# An antibody Fv against an NADH:ubiquinone oxidoreductase subunit

The surface covered by the binder was made of helices, the loops around them and a little strand. It belonged to an NADH:ubiquinone oxidoreductase 30 kDa subunit domain-containing protein from Acidobacteriota, possibly just one domain of it. All structures and binding changes here were predicted by computation, not observed in experiments.

Target sequence: MVGRDWESEVKAVFGEDNVSRGADGYFWVQIGPQALRESVAALKDRLGLTNLSTIVAEDMREHYLLSYPFLGGIVVTLQVRIDKDKPEVPSLAGTVAGAIVYEREVHDVMGITPVGHPDLRRQVLPDDWPVGVHPLRKDTKLPSGSME

Starting Fv: VH: EVQLQQSGPELVQPGASVKISCKTSGYTFTDYSMHWVKQSHGKSLEWIGGILSVSGYPSYKQSFKDKATLTVDKSSSTAYMELNSLTSEDSAVYYCATPELGYWGQGTLVTVSA VL: DILLTQSPAILSVSPGERVSFSCRASQSIGLDLHWFQQRINGSPRLLIEYATILASGIPSRFSGSGSGTDFTLTINSVESEDIADYYCQQDIGTPYTFGSGTKLEIK

Predicted structure:
Amino acid sequence: MVGRDWESEVKAVFGEDNVSRGADGYFWVQIGPQALRESVAALKDRLGLTNLSTIVAEDMREHYLLSYPFLGGIVVTLQVRIDKDKPEVPSLAGTVAGAIVYEREVHDVMGITPVGHPDLRRQVLPDDWPVGVHPLRKDTKLPSGSME
Amino acid sequence: EVQLQQSGPELVQPGASVKISCKTSGYTFTDYSMHWVKQSHGKSLEWIGGILSVSGYPSYKQSFKDKATLTVDKSSSTAYMELNSLTSEDSAVYYCATPELGYWGQGTLVTVSA
Amino acid sequence: DILLTQSPAILSVSPGERVSFSCRASQSIGLDLHWFQQRINGSPRLLIEYATILASGIPSRFSGSGSGTDFTLTINSVESEDIADYYCQQDIGTPYTFGSGTKLEIK
């Protein structure tokens, strides 16, 4: 039995020009950060993809990059570019299992705020880590006397 | 300076169709979705559906699936809603809104004459 | 569909009074509750997003609280320009839904 034509289906949801297929055969989709929640809803509705495996945050020269790999019969990774002067993204915590934890981790280490997240407590850093100091940002100055 | 400018009011006969436009400016149209909301006489707000502006992929509230058709024209940064088979129950103000309903058009009054 | 129940239907207060608007969801919606103001003949205007976050350009007398199923919009000291209808709206899942609204009147 011939399987689904996943490439045509992914392109129907996100547009032919916004979808690429990597060397690993996985799909990569560029979206605006404010379209994130609607894009995730479309993944669920059209493609049946609801399993978010992680959130990868990268500090690029001009922006932050967030990658959201959704797993199922295929892998579709949504990518959003975040302005460094307003490091915010809509939270998926209410709609995607596991997102609450991944978003808290990204906030803790990169300082990107998942807007609408119910509990932005520190998860990865020690309890005595200064509030607002994000160790994975390229511009972070670590506290000197308190971390020896 | 985000602006959503809707087409003007419509007075139409029962059974007709109407196509409402929502021309946008002040933001990158394809980075967002567009949503459509009905406000009936007596002030209830009702979500009709939304559309991913990047692709034109629509979603609809079930009660509107056979009533409304959402489209976009990326080259003009304009969203459209077509309402078909109009009845007096379709007389309302219709709004476009994006992102996450933070920016709203001025509304389009549709009146279906008896 | 997620039902949002707003109460009361009408609030009538004097200028300078503190007023609260209630919105209850038929199931948990986390923090995915947003508040809108609509003045007579105007479009809806976002006041509060994600239950507690003041939208850009909104005066600080407005605030939001709550999570899960019970949400409150508060105006700390009502002003005459606050005469409007107020709606809550959820976007945790489709279809997105609005409450029936609460009308604010000034005595």
């Amino acid at each position: 039995m011939v399987g689904r034509d996943w490439e045509s289906e992914v392109k129907a949801v996100f547009g032919e020009d916004n979808v690429s297929r990597g060397a690993d055969g996985y799909f990569w989709v560029q979206i605006g950060p404010q379209a994130l929640r609607e894009s995730v809803a479309a993944l669920k509705d059209r493609l049946g993809l609801t399993n978010l495996s992680t959130i990868v945050a990268e500090d690029m020269r001009e922006h932050y990059l967030l990658s959201y790999p959704f797993l199922g019969g295929i892998v579709v990774t949504l990518q959003v570019r975040i302005d460094k002067d307003k490091p915010e993204v809509p939270s998926l915590a209410g709609t995607v299992a596991g997102a609450i934890v991944y978003e808290r981790e990204v906030h803790d280490v990169m300082g990107i705020t998942p807007v609408g997240h119910p509990d932005l407590r520190r998860q990865v850093l020690p309890d005595d880590w200064p509030v607002g100091v994000h160790p994975l940002r390229k511009d972070t100055k670590l506290p000197s006397g308190s971390m020896e | 300076e985000v602006q959503l400018q809707q087409s003007g009011p419509e007075l139409v006969q029962p059974g007709a169709s109407v196509k409402i436009s929502c021309k946008t400016s002040g933001y990158t149209f394809t980075d967002y979705s567009m949503h459509w909301v009905k406000q009936s006489h007596g002030k209830s707000l009702e979500w009709i559906g939304g559309i991913l502006s990047v692709s034109g992929y629509p979603s609809y509230k079930q009660s509107f699936k056979d009533k409304a058709t959402l489209t976009v024209d990326k080259s003009s940064s304009t969203a459209y809603m077509e309402l078909n088979s109009l009845t007096s129950e379709d007389s309302a103000v219709y709004y476009c809104a994006t992102p996450e309903l933070g920016y709203w058009g001025q509304g389009t009054l549709v009146t279906v004459s008896a | 569909d997620i039902l949002l129940t707003q109460s009361p239907a009408i609030l009538s207060v004097s200028p300078g009074e503190r007023v609260s608007f209630s919105c209850r969801a038929s199931q948990s919606i986390g923090l995915d509750l947003h508040w809108f103001q609509q003045r007579i003949n105007g479009s809806p205007r976002l006041l509060i997003e994600y239950a507690t976050i003041l939208a850009s350009g909104i005066p600080s007398r407005f605030s939001g609280s709550g999570s899960g199923t019970d949400f409150t919009l508060t105006i700390n000291s009502v002003e005459s320009e606050d005469i409007a209808d107020y709606y809550c709206q959820q976007d945790i899942g489709t279809p997105y839904t609005f409450g029936s609204g609460t009308k604010l009147e000034i005595k």

Numbering runs sequentially along each chain, and binder residues are marked VH or VL. Each design was built on, and compared with, the best one so far, called the reference.

## Target E38 and the surrounding surface

At the start, target E38 lay against VH S33 and L52 and accepted hydrogen bonds from VH H35 and VL Y96. Its neighbor, target R37, formed salt bridges with VL D32 and D91.

For VH S33A, predicted binding held about steady, and the reference stayed. Alanine packed against target E38 as serine had, so the hydroxyl seemed dispensable. VL Y96 lost its hydrogen bond to target E38, while VL D91 gained a backbone hydrogen bond to target R37.

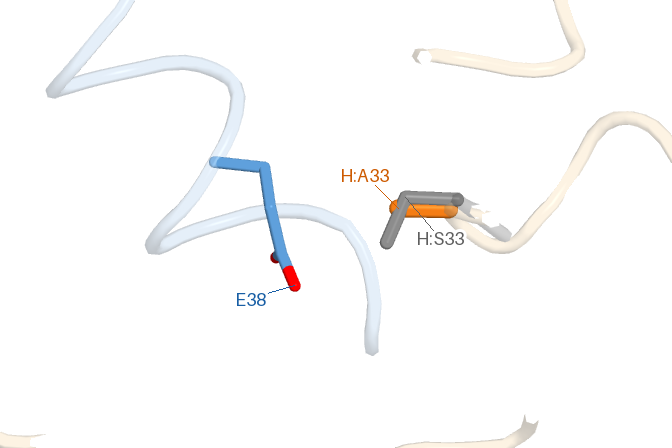
VH S33A beside target E38, with the old side chain gray, the new one orange and target residues blue. Only one of the repeated predictions is pictured each time, with dashes for its possible hydrogen bonds; the text goes by what most predictions agree on, which may be fewer bonds.

Predicted affinity following VH S33R turned out far lower. Arginine might seem a natural partner for target E38, but the model could not place this variant with confidence. A spot that accepted serine and alanine probably lacked room for so long a side chain.

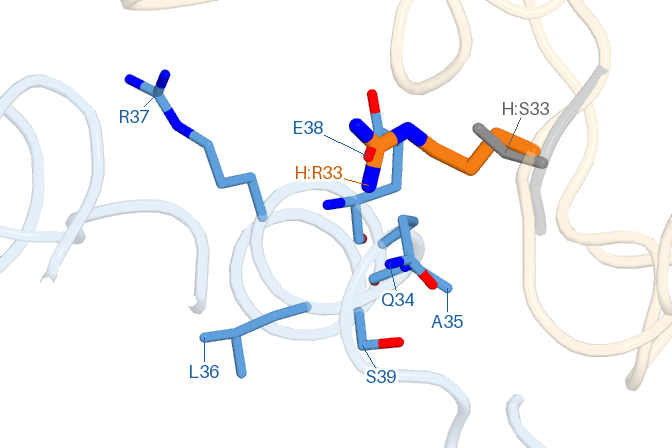
VH S33R overlaid on the reference pose, with target Q34 through S39.

With VH L52I + VL Y50F, the modelled hold on the target loosened greatly. VH L52 had rested on target E38 and VL Y50 on target V115 and G116, and no reliable pose remained. Isoleucine branches closer to the backbone and phenylalanine lacks the hydroxyl; either change could have been responsible.

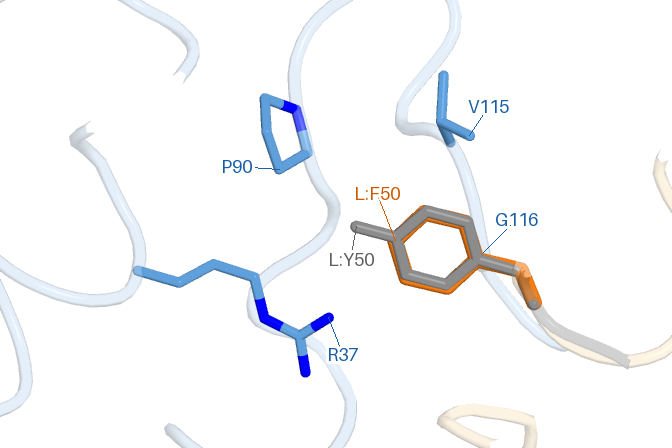
VL Y50F overlaid on the reference pose, with target R37, P90, V115 and G116.

## CDR-L3 and CDR-H2

Next to the reference, the VL I92V design was predicted to bind about equally well, and it was not adopted. Valine kept isoleucine's contact with target G94, suggesting that the extra carbon contributed little.

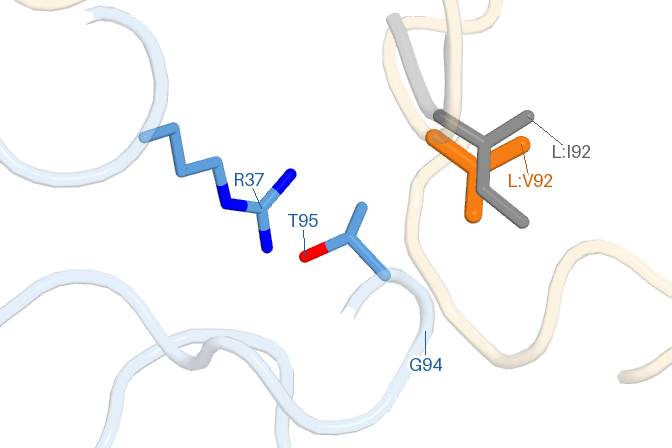
VL I92V with target R37, G94 and T95.

The prediction for VH L52F + VH Y57V was a large drop in binding. Besides the contact of VH L52 with target E38, this pair put at risk VH Y57, which had lain across target V13, A42 and R46 and hydrogen-bonded to target D45. The resulting pose was too uncertain to show what each swap did.

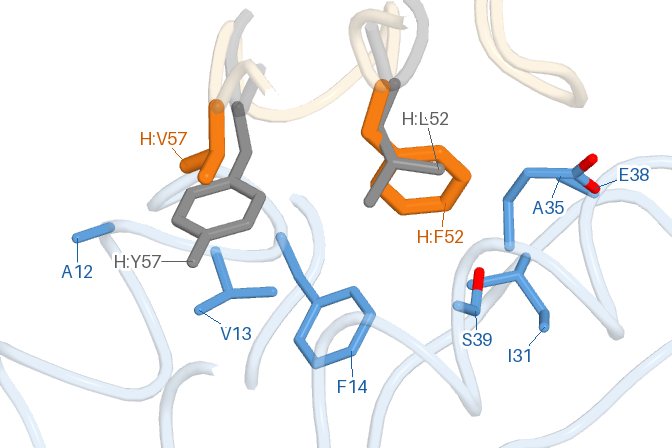
VH L52F + VH Y57V overlaid on the reference pose, near target V13, F14 and E38.

For VL I92F, computed binding was lower. The ring kept the contact with target G94 and also reached target T95, so touching more surface did not help. This loop may have suited a compact aliphatic side chain better, although the contacts showed no clear penalty.

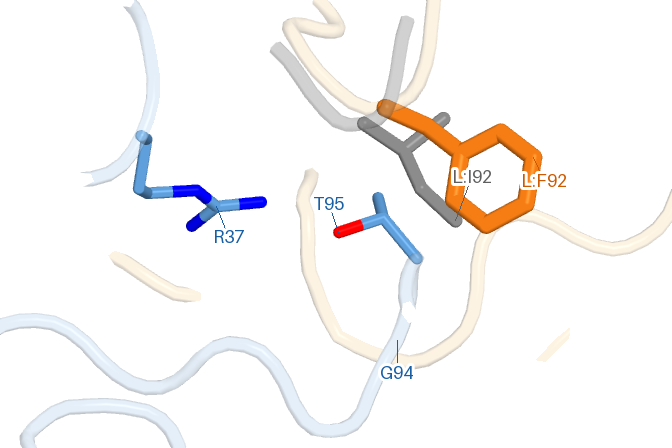
VL I92F with target R37, G94 and T95.

Expected affinity following VH S55I + VL D91E fell sharply, and the complex had no dependable pose. VH S55 had touched target F14 and hydrogen-bonded to the backbone of target V13, a bond that an isoleucine side chain cannot make. VL D91E kept the charge facing target R37 but lengthened its reach. The effects could not be separated.

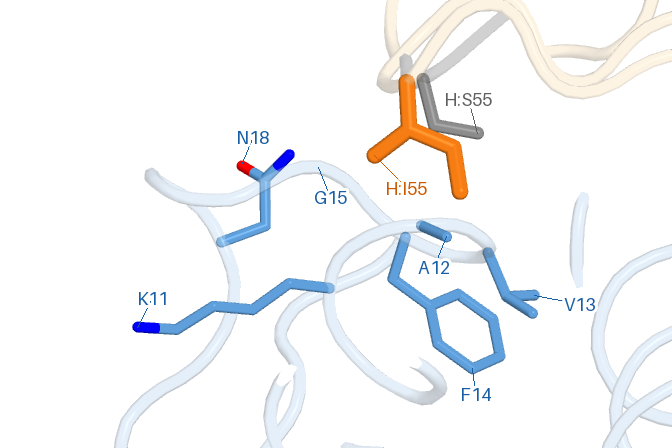
VH S55I overlaid on the reference pose, with target K11 through G15 and N18.

With VH Y57V alone, the predicted hold weakened greatly, again without a trustworthy pose. Valine presumably could not span target V13, A42 and R46, and it had no hydroxyl to offer target D45. This swap was enough to account for the earlier loss with VH L52F, leaving that partner's own effect unknown.

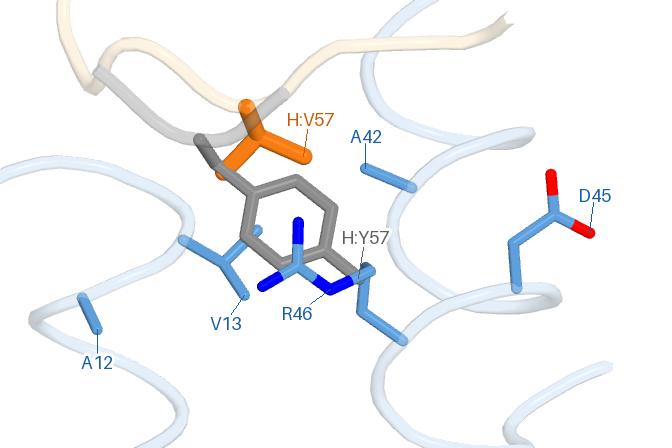
VH Y57V with target A12, V13, A42, D45 and R46.

## CDR-H3 and the rim of the site

Compared with the reference, VH L101F was predicted to bind better, and it became the new reference. Neither leucine nor phenylalanine touched the target steadily. Elsewhere, VH D31 gained a backbone-to-backbone hydrogen bond with target A35, VH S33 bonded to target E38, and VH L52 reached target F14. VH Y57 lost its bond to target D45, and VL L31 its contact with target G116. The ring may have acted indirectly, by changing how the loops sat.

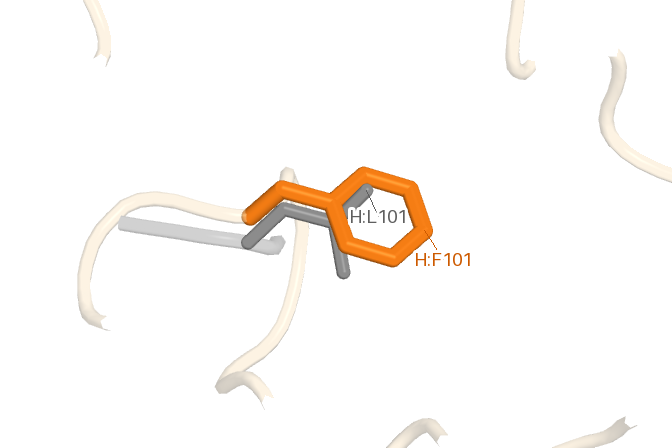
VH L101F, with no target residue close enough to be drawn.

For VH D31G + VH L52M, the model called a steep loss of binding and gave no firm pose. VH D31 had contacted target G32 and A35, and VH L52 target F14 and E38. Glycine frees the backbone and methionine is more flexible than leucine, so either might have unsettled these contacts.

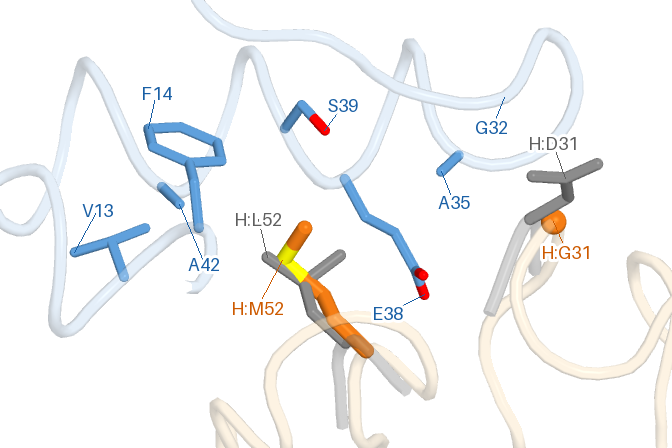
VH D31G + VH L52M near target F14, G32, A35 and E38.

For VL G30V + VL T94Y, predicted binding was higher, and both swaps were carried forward. VL G30 had made no lasting contact, whereas valine packed against target G94 and P118. VL T94 had only grazed target D45, whereas tyrosine rested on target A41. Both plausibly covered exposed nonpolar surface, though neither was tested alone.

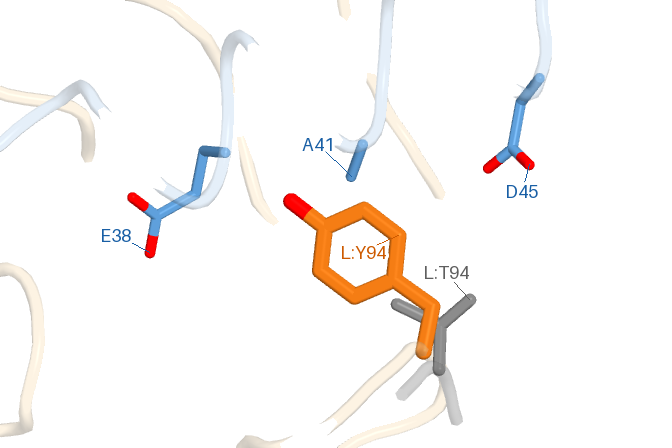
VL T94Y with target E38, A41 and D45.

Computed affinity following VH S33A + VH G102E turned out higher, and this design became the reference. Alanine again packed on target E38, and VH 102 had no steady target contact before or after. VH P99 gained contact with target E38, while VL Y96 lost its hydrogen bond to it. The earlier neutral result for VH S33A hinted at a role for the glutamate, but the background had changed, so the gain belonged to the pair.

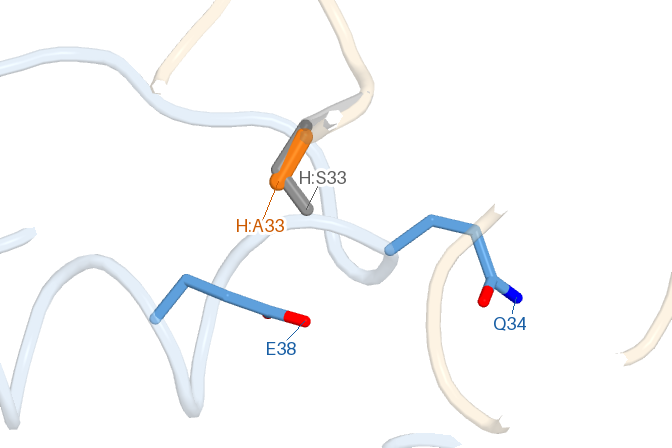
VH S33A with target Q34 and E38.

## The helix around target V13 and the loop at G32

With VH Y57S + VL Y96F, the predicted hold loosened. Serine still touched target V13 and made hydrogen bonds to its backbone and to target R46, but gave up the ring's packing on target A42 and R46. VL 96 went from brushing target E38 to no steady contact. As with valine, losing the broad ring at VH 57 was a plausible cause, though the VL swap may have contributed.

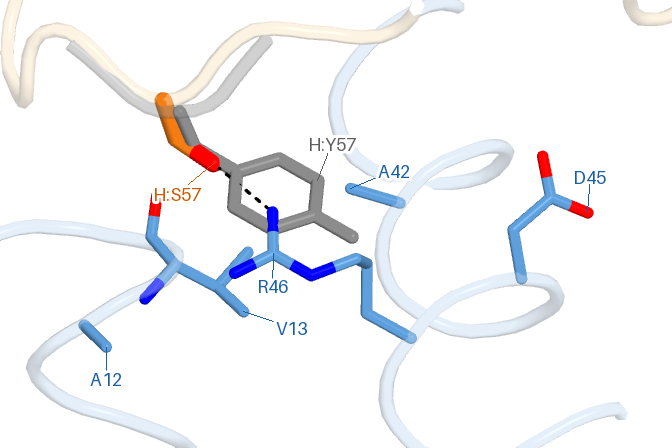
VH Y57S with target A12, V13, A42, D45 and R46.

Next to the reference, VH D31L + VH L52Y was expected to bind far worse, and its placement was uncertain. VH D31 had rested on target G32, and VH L52 had by then fitted against target F14, E38 and S39. Tyrosine may have crowded that space, but the leucine at VH 31 could not be ruled out.

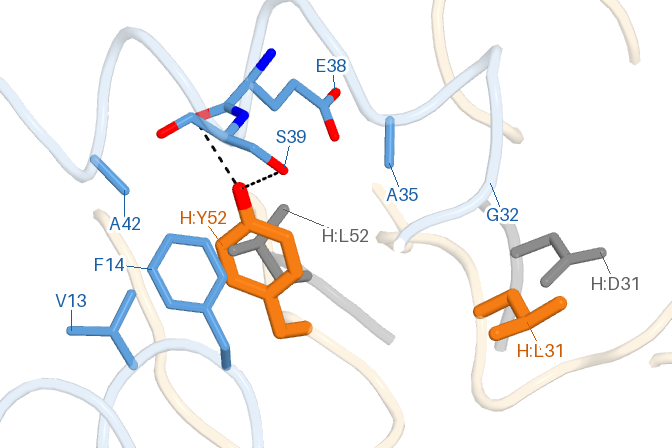
VH D31L + VH L52Y near target F14, G32, E38 and S39.

VH S55D brought a large predicted reduction in binding. The pose shifted, and aspartate only skimmed target A12 and V13, losing serine's hydrogen bond to the target V13 backbone and its contact with target F14. A carboxylate cannot normally donate a hydrogen bond, and probably sat poorly beside the backbone carbonyls there.

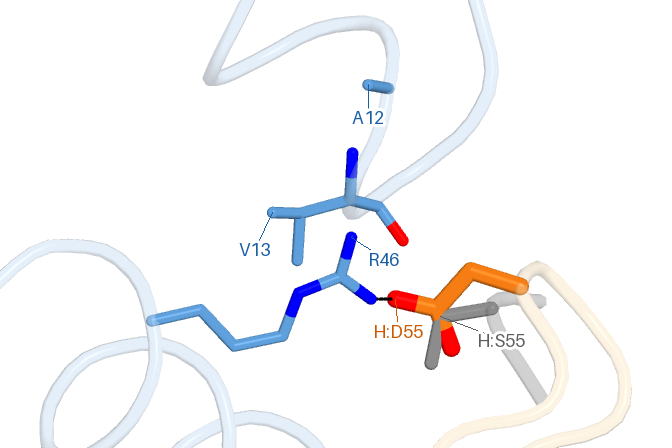
VH S55D with target A12, V13 and R46, the earlier binder overlaid on the new pose.

For VH D31E, modelled binding was about the same, and the reference stayed. Glutamate rested on target G32 as aspartate had, although VL V30 lost contact with target G94. The position seemed tolerant of a longer acidic side chain.

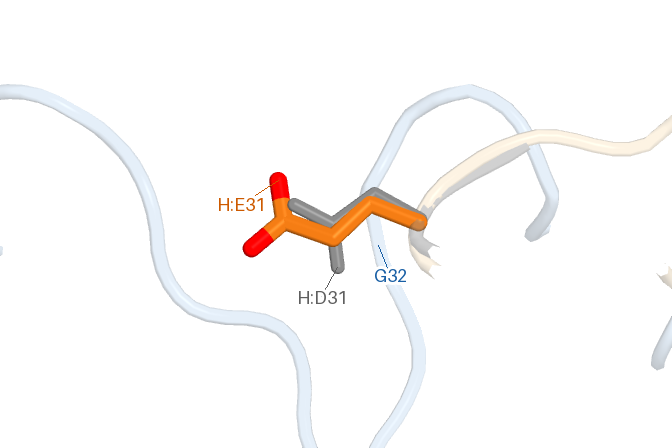
VH D31E beside target G32.

Predicted affinity following VH S55F turned out lower. The ring spread over target A12, V13, F14 and G15, but the hydrogen bond to the target V13 backbone disappeared. VH L52 also lost target F14, and VL V30 lost target G94. Wider packing apparently could not replace serine's small hydrogen-bond donor, which isoleucine and aspartate had also lacked.

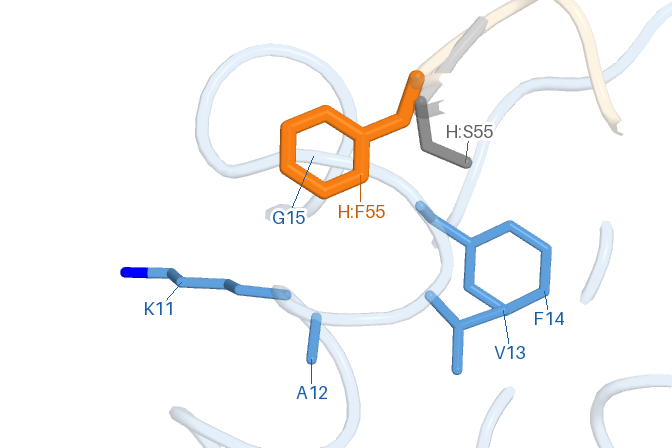
VH S55F with target K11 through G15.

## The whole interface

The best design carried VH S33A + VH L101F + VH G102E + VL G30V + VL T94Y. It had a confidently modelled interface and was predicted to bind far better than the starting Fv.

Final Fv: VH: EVQLQQSGPELVQPGASVKISCKTSGYTFTDYAMHWVKQSHGKSLEWIGGILSVSGYPSYKQSFKDKATLTVDKSSSTAYMELNSLTSEDSAVYYCATPEFEYWGQGTLVTVSA VL: DILLTQSPAILSVSPGERVSFSCRASQSIVLDLHWFQQRINGSPRLLIEYATILASGIPSRFSGSGSGTDFTLTINSVESEDIADYYCQQDIGYPYTFGSGTKLEIK

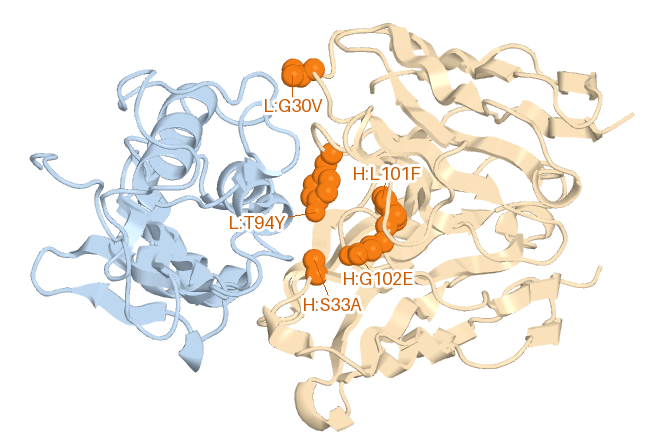
The whole final complex, with the target pale blue, the binder pale orange and side chains that differ from the start as orange spheres.

At the center of the site, the predictions favored a small residue at VH 33, alanine or serine, against target E38. The best design also kept VH H35 bonded to target E38 and VL D32 and D91 paired with target R37, although none of these was varied alone.

In CDR-H2, they favored serine at VH 55 for the target V13 backbone and tyrosine at VH 57 across target V13, A42 and R46. Leucine remained the safest choice at VH 52, with the caveat that every replacement came with another swap.

Around the rim, the model preferred a compact aliphatic residue at VL 92, accepted either acid at VH 31, and favored valine at VL 30 together with tyrosine at VL 94. In CDR-H3, it favored phenylalanine at VH 101, and glutamate at VH 102 alongside VH A33, neither through a steady contact of its own.

The predictions argued against arginine at VH 33, a charged or bulky residue at VH 55, a short side chain at VH 57, and phenylalanine at VL 92.